Client: The target is a bacterial DUF3006 domain-containing protein, and the binder is an antibody Fv.
Target sequence: MKKLPRIEVGYHAFARGAEEEFGAVRDVRPADKEIIVDVEDFGDVPVPLDAVEAVVEQKVIIDVSQLDEDVRQAIANAHRDEDYP
Starting antibody, each chain numbered sequentially from its first residue: VH: EVQLLESGGGVVQPGGSLRLSCAASGFIDINLASNWVRQAPGRGLEWVSAIKGPRGKTYYADSVKGRFTISRDNSKNTLYLQMNSLRAEDTAVYYCAKNNEQRMTGFIVQLMGYWGQGTLVTVSS VL: DIVMTQSPLSLPVTPGEPASISCRSSQSLVKINGSSYLDWYLQKPGQSPQLLIYLASNRASGVPDRFSGSGSGTDFTLKISRVEAEDVGVYYCMQSLQKVYTFGQGTRLEIK

Predicted complex (target, then binder):
Amino acid sequence: MKKLPRIEVGYHAFARGAEEEFGAVRDVRPADKEIIVDVEDFGDVPVPLDAVEAVVEQKVIIDVSQLDEDVRQAIANAHRDEDYP
Amino acid sequence: EVQLLESGGGVVQPGGSLRLSCAASGFIDINLASNWVRQAPGRGLEWVSAIKGPRGKTYYADSVKGRFTISRDNSKNTLYLQMNSLRAEDTAVYYCAKNNEQRMTGFIVQLMGYWGQGTLVTVSS
Amino acid sequence: DIVMTQSPLSLPVTPGEPASISCRSSQSLVKINGSSYLDWYLQKPGQSPQLLIYLASNRASGVPDRFSGSGSGTDFTLKISRVEAEDVGVYYCMQSLQKVYTFGQGTRLEIK
Repeated sequence: MKKLPRIEVGYHAFARGAEEEFGAVRDVRPADKEIIVDVEDFGDVPVPLDAVEAVVEQKVIIDVSQLDEDVRQAIANAHRDEDYP
Repeated sequence: EVQLLESGGGVVQPGGSLRLSCAASGFIDINLASNWVRQAPGRGLEWVSAIKGPRGKTYYADSVKGRFTISRDNSKNTLYLQMNSLRAEDTAVYYCAKNNEQRMTGFIVQLMGYWGQGTLVTVSS
Repeated sequence: DIVMTQSPLSLPVTPGEPASISCRSSQSLVKINGSSYLDWYLQKPGQSPQLLIYLASNRASGVPDRFSGSGSGTDFTLKISRVEAEDVGVYYCMQSLQKVYTFGQGTRLEIK
């Protein structure tokens, strides 16, 4: 059975090619074939394991094109307004 | 069944310190947020502090920032509030509140679904 | 911080009649997911707060269907279709949009 490396709570979540994380793994739910990612300035999002492209160095690399539009928008904005109050 | 029990309240002089504890019984998801909420006598509710997520990020109301420190011991399912430099306006019943989660379409919301019975802190000369 | 303003602050009601409580936020509570992050709590006399309504309109588990929430953005309403004696207490709205939560001042519902 082909599997990704083990994903653990606390791993940082990155979009493909991004230099900074957009969130972190809050929970791993193998029975539901998903992880729960705390997305910065959005909240907790169930992410299908099929959307995880790679697991390296305590990071999960996520194909954000498989996520809903509102989640993709939140991820795209995660570091845009660093001066935001 | 999840139950929360606060302890450590009491009478303390202005400028003093007190540490509150909130012991959880039953099965608790330690990665969901834990909160302190207070209520001064005859007044409304005021959210004071939370510790959130697996990295344990902490957040404080401006009224307590720099004086209060929230922490948790996951091995004991216990939440703490260290209160320093206490003032008369800190007199209140302090509740701990533990989040549960509710699955929605496409996201999960955390809700303060579990509450303790509160512990009274009185700051008086 | 987001300021939450409730109206009225005191609400005497005759049992069996409806009640309505207004809550207004100083800024929109809508996240990109389309939901308004506005919750309602009840504190009965001598008790801890309990969650009634979450995300403006969803009843928490065990809450009777005579309670309903509505509104979006900045203006929200909690309605009780027929007030019962057990409904007395102080009702609070709370925003959970930001990392720092804030409550409204509370509305005291009393039987007249």
Every structure and every outcome discussed here is a model's computed view of the interface, not a laboratory measurement.

Client: Take the starting antibody as the parent. Light-chain I32 lies against F42, D70 and A74 of the target. State how the I32A substitution alters the interaction between the binder and the target.

Consultant: The interaction is predicted to be enhanced, so I32A enters the parent. The pose shifts: A32 forms a backbone-to-backbone hydrogen bond with target D41 and rests on D41 and F42, while light-chain N33 now hydrogen-bonds to the backbone of F42. Isoleucine branches right beside its backbone and alanine does not, which may let this loop settle closer.

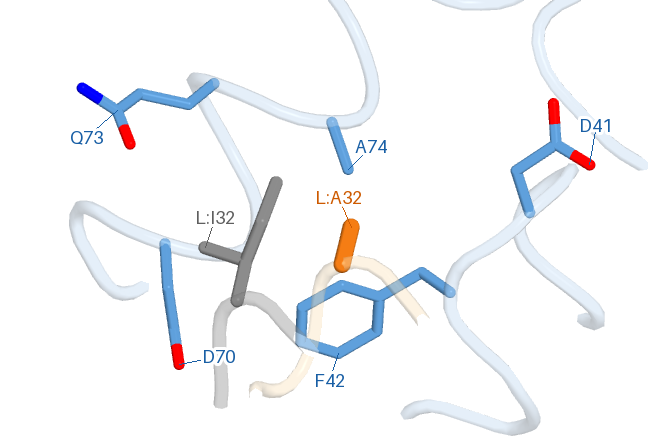
Light-chain I32A, old side chain gray and new one orange, with target residues D41, F42, D70, Q73 and A74 in blue. Throughout, dashed lines are the polar contacts of just the one model drawn; the text follows the consensus of the predictions, so the two can differ.

Client: Next, three mutations together: heavy-chain K52R and G106T, and light-chain K99D. In the parent, K52 and K99 have no lasting contact with the target, and G106 only skims F42, V45, P46, D68 and V71. Is it true that this design would leave binding unaffected?

Consultant: No, binding is predicted to rise, and all three mutations join the parent. T106 now sits against F42, D68 and D70 and hydrogen-bonds to D70, whereas R52 and D99 still make no steady contact. Threonine probably helps by supplying a small side chain with a hydroxyl where glycine has none, but the three mutations aren't separated.

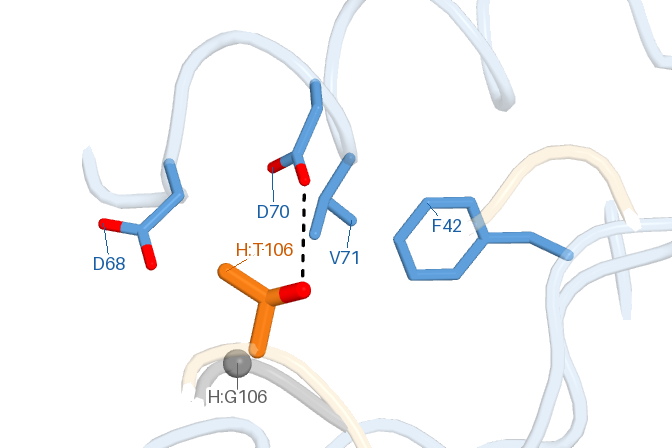
Heavy-chain G106T beside target residues F42, D68, D70 and V71.

Client: Light-chain N33 hydrogen-bonds to the backbone of F42 and rests on that residue. True or false: compared with the parent, N33I changes binding to the target very little.

Consultant: False; binding is predicted to deteriorate, so the parent stands. I33 still covers F42, but its side chain cannot hydrogen-bond, which is the likely cost. The pose also shifts. Light-chain A32 loses its backbone bond with D41, and a new salt bridge from heavy-chain D29 to R26 doesn't appear to compensate.

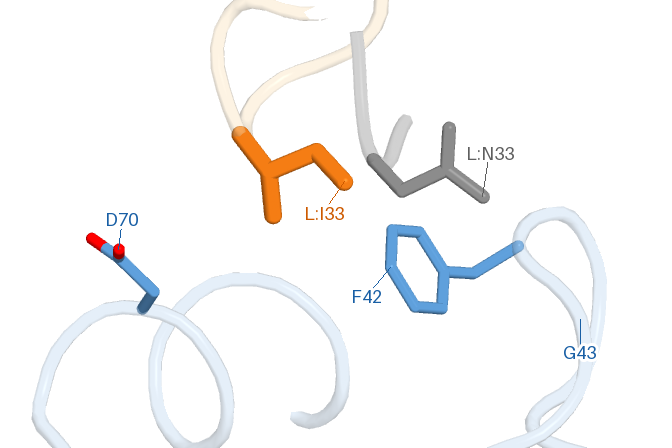
Light-chain N33I beside target residues F42, G43 and D70.

Client: Now three heavy-chain mutations: N31R, T106H and F107K. N31 comes just within reach of D27. T106 has its contacts with F42, D68 and D70, and F107 grazes F42, D44 and P46. I'd be much obliged if you could tell me whether the set improves the affinity of this binder for the target.

Consultant: No, affinity is predicted to drop sharply, and the parent is kept. The model finds no placement it trusts, so there are no new contacts to read. One suspicion is that lysine puts a charge where an aromatic ring sat near F42 and P46, but nothing here isolates it.

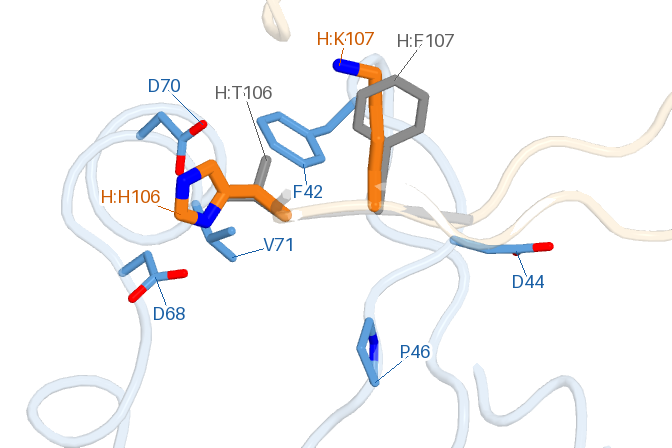
Heavy-chain T106H and F107K beside target residues F42, D44, P46, D68, D70 and V71.

Client: Heavy-chain I108 nestles against I36, D44 and P46, and its backbone hydrogen-bonds with that of D44. State how I108H, on its own, alters the interaction.

Consultant: The interaction is predicted to be greatly diminished; the parent is unchanged. No reliable pose emerges. Histidine is more polar than isoleucine, and probably a poor match for I36 and P46.

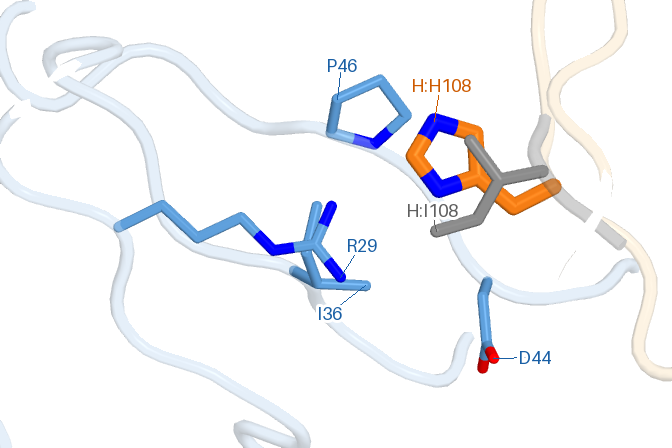
Heavy-chain I108H beside target residues R29, I36, D44 and P46.

Client: What if position 108 stays greasy? This design pairs heavy-chain I108F with light-chain A32D. A32 has the backbone bond with D41 and touches F42. Is it true that binding would be unaffected?

Consultant: No, binding is predicted to fall steeply, and the parent remains. Again the model commits to no pose. Phenylalanine may be too large for the space isoleucine fills, and D32 would bring a negative charge near D41. Either could be to blame.

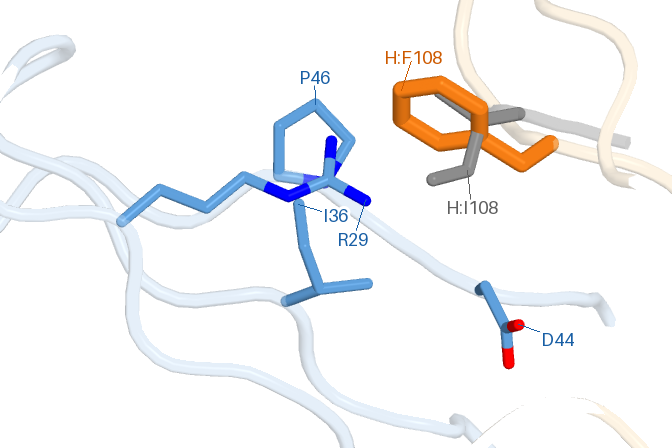
Heavy-chain I108F beside target residues R29, I36, D44 and P46.

Client: Three basic residues go at once: heavy-chain R55S and R103N, and light-chain K31S. R55 hydrogen-bonds to the backbone of V9 and lies over it. R103 forms a salt bridge with E34 and rests on P46, despite having R29 close by. K31 covers F42. True or false: compared with the parent, this changes binding very little.

Consultant: False; binding is predicted to deteriorate badly, so the parent holds. There is no dependable pose to inspect. The replacements are shorter and uncharged, so losing the pairing with E34 is a plausible part of the damage, though the three can't be told apart.

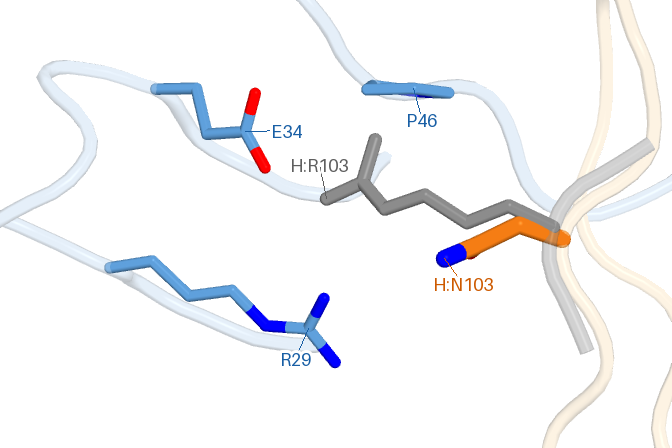
Heavy-chain R103N beside target residues R29, E34 and P46.

Client: Next, heavy-chain N31S with light-chain N33D and D99K. N31 is only marginally near D27, N33 hydrogen-bonds to the backbone of F42, and D99 touches nothing steadily. Would affinity improve?

Consultant: No, affinity is predicted to drop, though not drastically, and the parent stays. There are gains: S31 hydrogen-bonds to R26, and K99 forms a salt bridge with D41. But D33 has no steady contact, heavy-chain P54 and R55 come away from V9, and A32 loses its backbone bond with D41. An acid at position 33 probably sits badly near target acids such as D41 and D44.

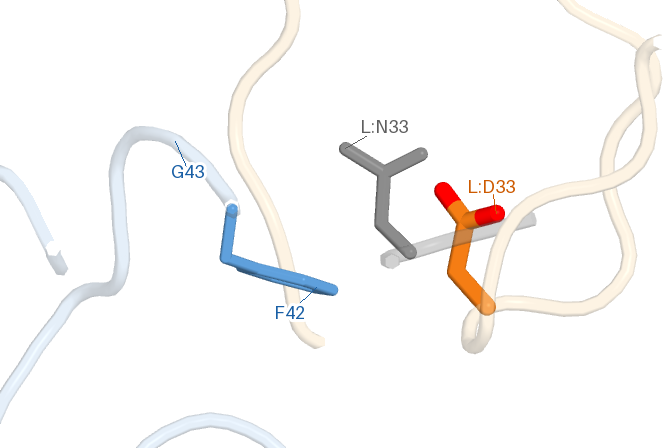
Light-chain N33D beside target residues F42 and G43.

Client: Two light-chain mutations now: A32L and Y101H. A32 still has its backbone bond with D41 and its contact with F42; Y101 has no steady contact. State how the pair alters the interaction.

Consultant: The interaction is predicted to be enhanced, and both mutations enter the parent. L32 keeps the backbone bond and now reaches D41, F42 and A74, while H101 still touches nothing steadily. Leucine's larger greasy surface is the likelier source of the gain, though the pair was not split.

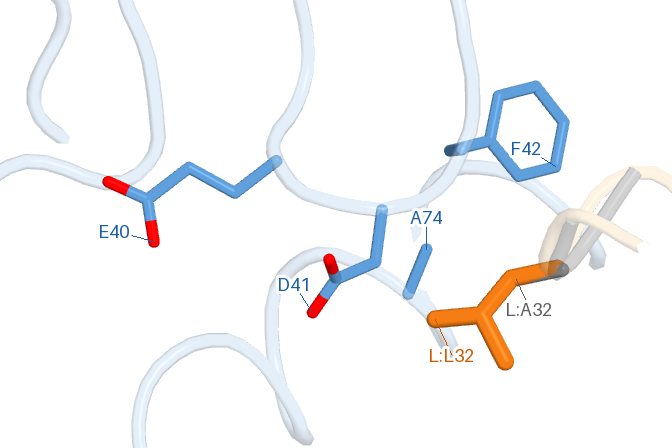
Light-chain A32L beside target residues E40, D41, F42 and A74.

Client: Back to light-chain N33, with its hydrogen bond to the backbone of F42. Is it true that N33Y would leave binding unaffected?

Consultant: No, binding is predicted to drop heavily; the parent is retained. Y33 actually gains hydrogen bonds to the backbones of D70 and V71 and touches F42 and D70. But the pose shifts, and neighbouring L32 loses both its backbone bond and its packing with D41. Tyrosine's bulk probably forces that trade.

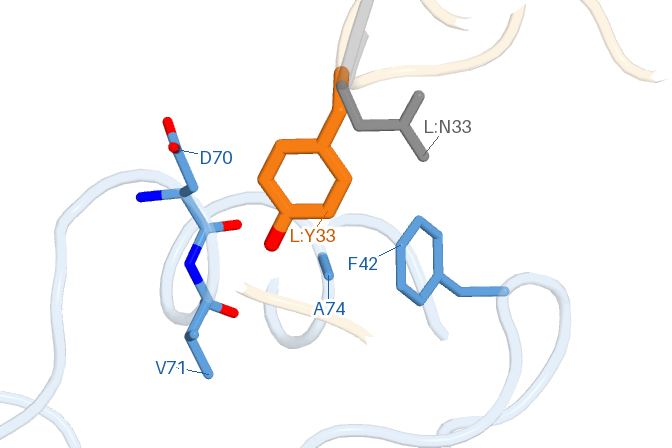
Light-chain N33Y, with the old binder laid onto the new pose, beside target residues F42, D70, V71 and A74.

Client: Consider heavy-chain F107D and I108L with light-chain L32I. F107 skims F42, D44 and P46; I108 contacts I36, D44 and P46; L32 touches D41, F42 and A74. True or false: binding changes very little compared with the parent.

Consultant: False; binding is predicted to deteriorate severely, and the parent stands. The model offers no trustworthy pose. D107 would place a negative charge near D44, a plausible problem, but the two subtler swaps may matter too.

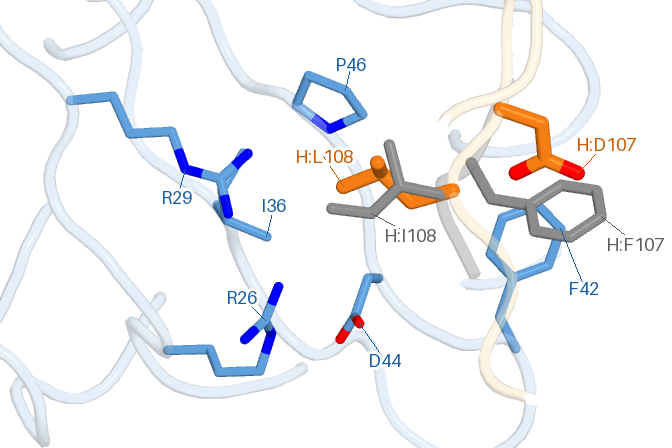
Heavy-chain I108L and F107D beside target residues R26, R29, I36, F42, D44 and P46.

Client: Now light-chain L32F with Y37F. L32 has its backbone bond and its contacts with D41, F42 and A74, and Y37 brushes F42 and G43. Would affinity improve?

Consultant: No, affinity is predicted to fall a long way, so the parent is kept. F32 meets F42, Q73 and A74 but loses D41, F37 has no steady contact, and N33 loses its hydrogen bond to F42. The bulkier ring at position 32 may be what shifts the pose, though Y37F could contribute.

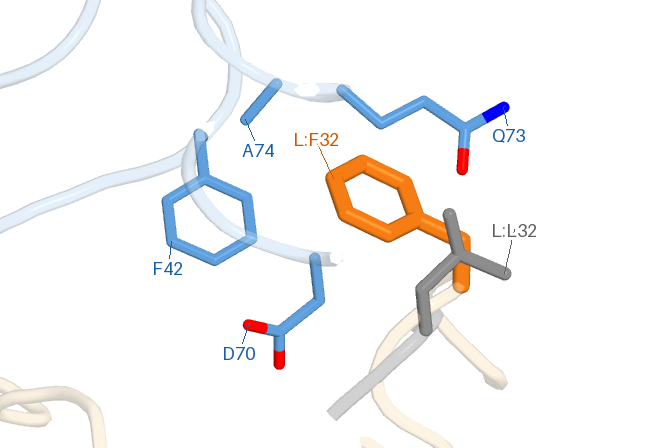
Light-chain L32F, with the old binder laid onto the new pose, beside target residues F42, D70, Q73 and A74.

Client: This design combines heavy-chain T106G with light-chain L32I and S96T. T106 rests on F42 and D68, L32 has its usual contacts with D41, F42 and A74, and S96 has none that last. State how the interaction changes.

Consultant: It is predicted to be strongly diminished, and the parent is unchanged. G106 merely brushes P46, I32 touches only D70, and T96 adds nothing steady. Glycine's missing side chain and isoleucine's branching beside the backbone are both plausible causes.

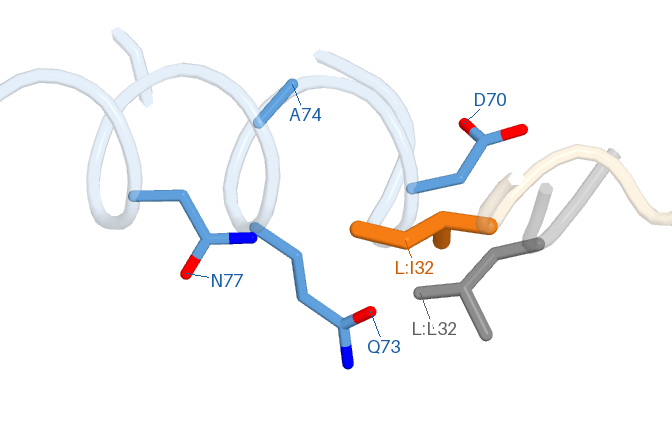
Light-chain L32I, with the old binder laid onto the new pose, beside target residues D70, Q73, A74 and N77.

Client: Light-chain L32Y comes with Y37A. L32 contacts D41, F42 and A74; Y37 grazes F42 and G43. Is it true that binding would be unaffected?

Consultant: No, binding is predicted to drop steeply, and the parent remains. No pose is credible enough to show new contacts. Tyrosine is larger and more polar than leucine, which may not suit this spot, but the loss of Y37 is tangled up in the result.

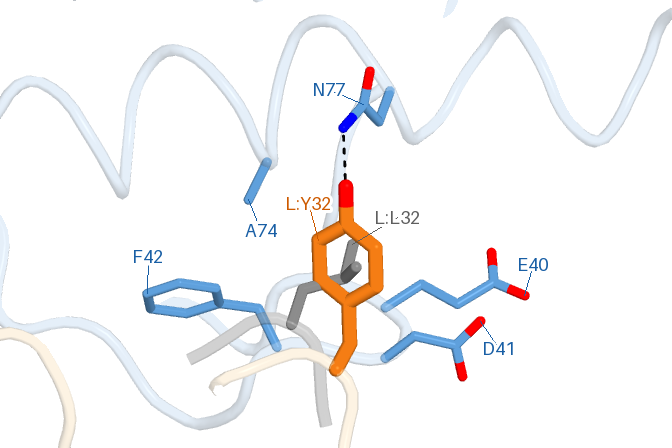
Light-chain L32Y beside target residues E40, D41, F42, A74 and N77.

Client: Light-chain K31 lies along D41 and F42. True or false: K31Q with Y37F changes binding very little compared with the parent.

Consultant: False; binding is predicted to deteriorate markedly, so the parent stays. Q31 hydrogen-bonds to the backbone of F42 but leaves D41, as does L32, and N33 loses its hydrogen bond. Glutamine lacks the positive charge that suits D41, a likely factor, with Y37F again unseparated.

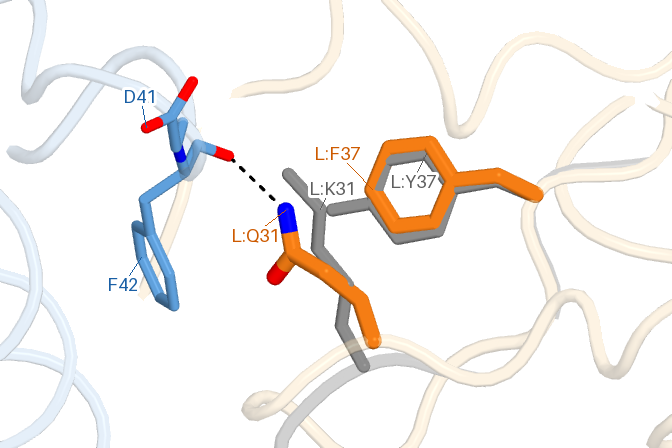
Light-chain K31Q and Y37F, with the old binder laid onto the new pose, beside target residues D41 and F42.

Client: Finally, heavy-chain T105P alone. T105 is only loosely near D68. Would affinity improve?

Consultant: No, affinity is predicted to hold steady, and the parent is kept. P105 is just as loosely placed near D68, so there was probably little contact to lose.

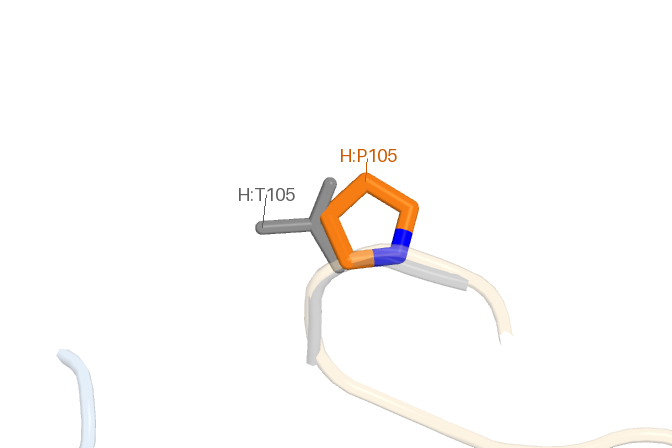
Heavy-chain T105P, with no target residue close enough to be drawn.

Client: Which design is best overall, then?

Consultant: The parent that gained light-chain A32L and Y101H. Relative to the start it carries heavy-chain K52R and G106T and light-chain I32L, K99D and Y101H, and it is predicted to bind far better.
Best design: VH: EVQLLESGGGVVQPGGSLRLSCAASGFIDINLASNWVRQAPGRGLEWVSAIRGPRGKTYYADSVKGRFTISRDNSKNTLYLQMNSLRAEDTAVYYCAKNNEQRMTTFIVQLMGYWGQGTLVTVSS VL: DIVMTQSPLSLPVTPGEPASISCRSSQSLVKLNGSSYLDWYLQKPGQSPQLLIYLASNRASGVPDRFSGSGSGTDFTLKISRVEAEDVGVYYCMQSLQDVHTFGQGTRLEIK

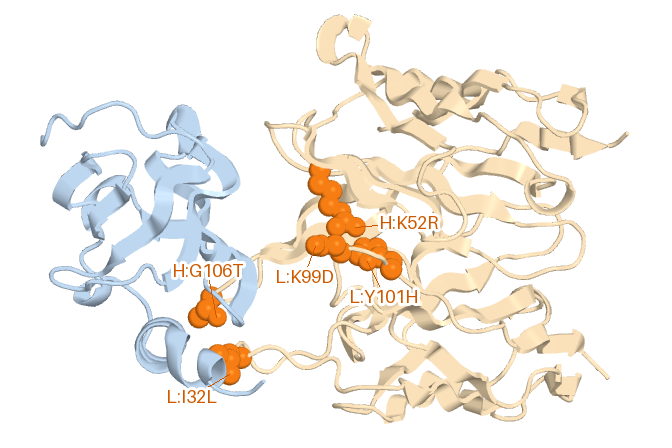
The whole final complex, target pale blue and binder pale orange, with the side chains that differ from the start as orange spheres.

Client: What does this target want from a binder?

Consultant: The predictions favor a snug, greasy contact at heavy-chain 108, where isoleucine meets I36 and P46. Histidine alone fails there, and phenylalanine and leucine fail in company. Light-chain 32 favors leucine, which covers F42 and A74 while its backbone holds D41. Alanine is serviceable; isoleucine, aspartate and the aromatics fare worse, mostly alongside other mutations.

Light-chain 33 favors asparagine, whose side chain bonds to the backbone of F42. Isoleucine and tyrosine each lose ground alone, and aspartate does so in a group. Heavy-chain 106 seems to want a small side chain such as threonine, rather than glycine or histidine, though it was never tested alone.

Basic residues suit the acidic stretches: heavy-chain R103 for E34, and light-chain K31 for D41. Keeping them, along with heavy-chain R55 over V9, looks prudent, as do heavy-chain F107 and light-chain Y37, though every test of these five came in combination. Above all, avoid judging a mutation by its new contacts alone: several designs gain hydrogen bonds or salt bridges and are still predicted to bind worse, often after losing the hold on D41 or F42.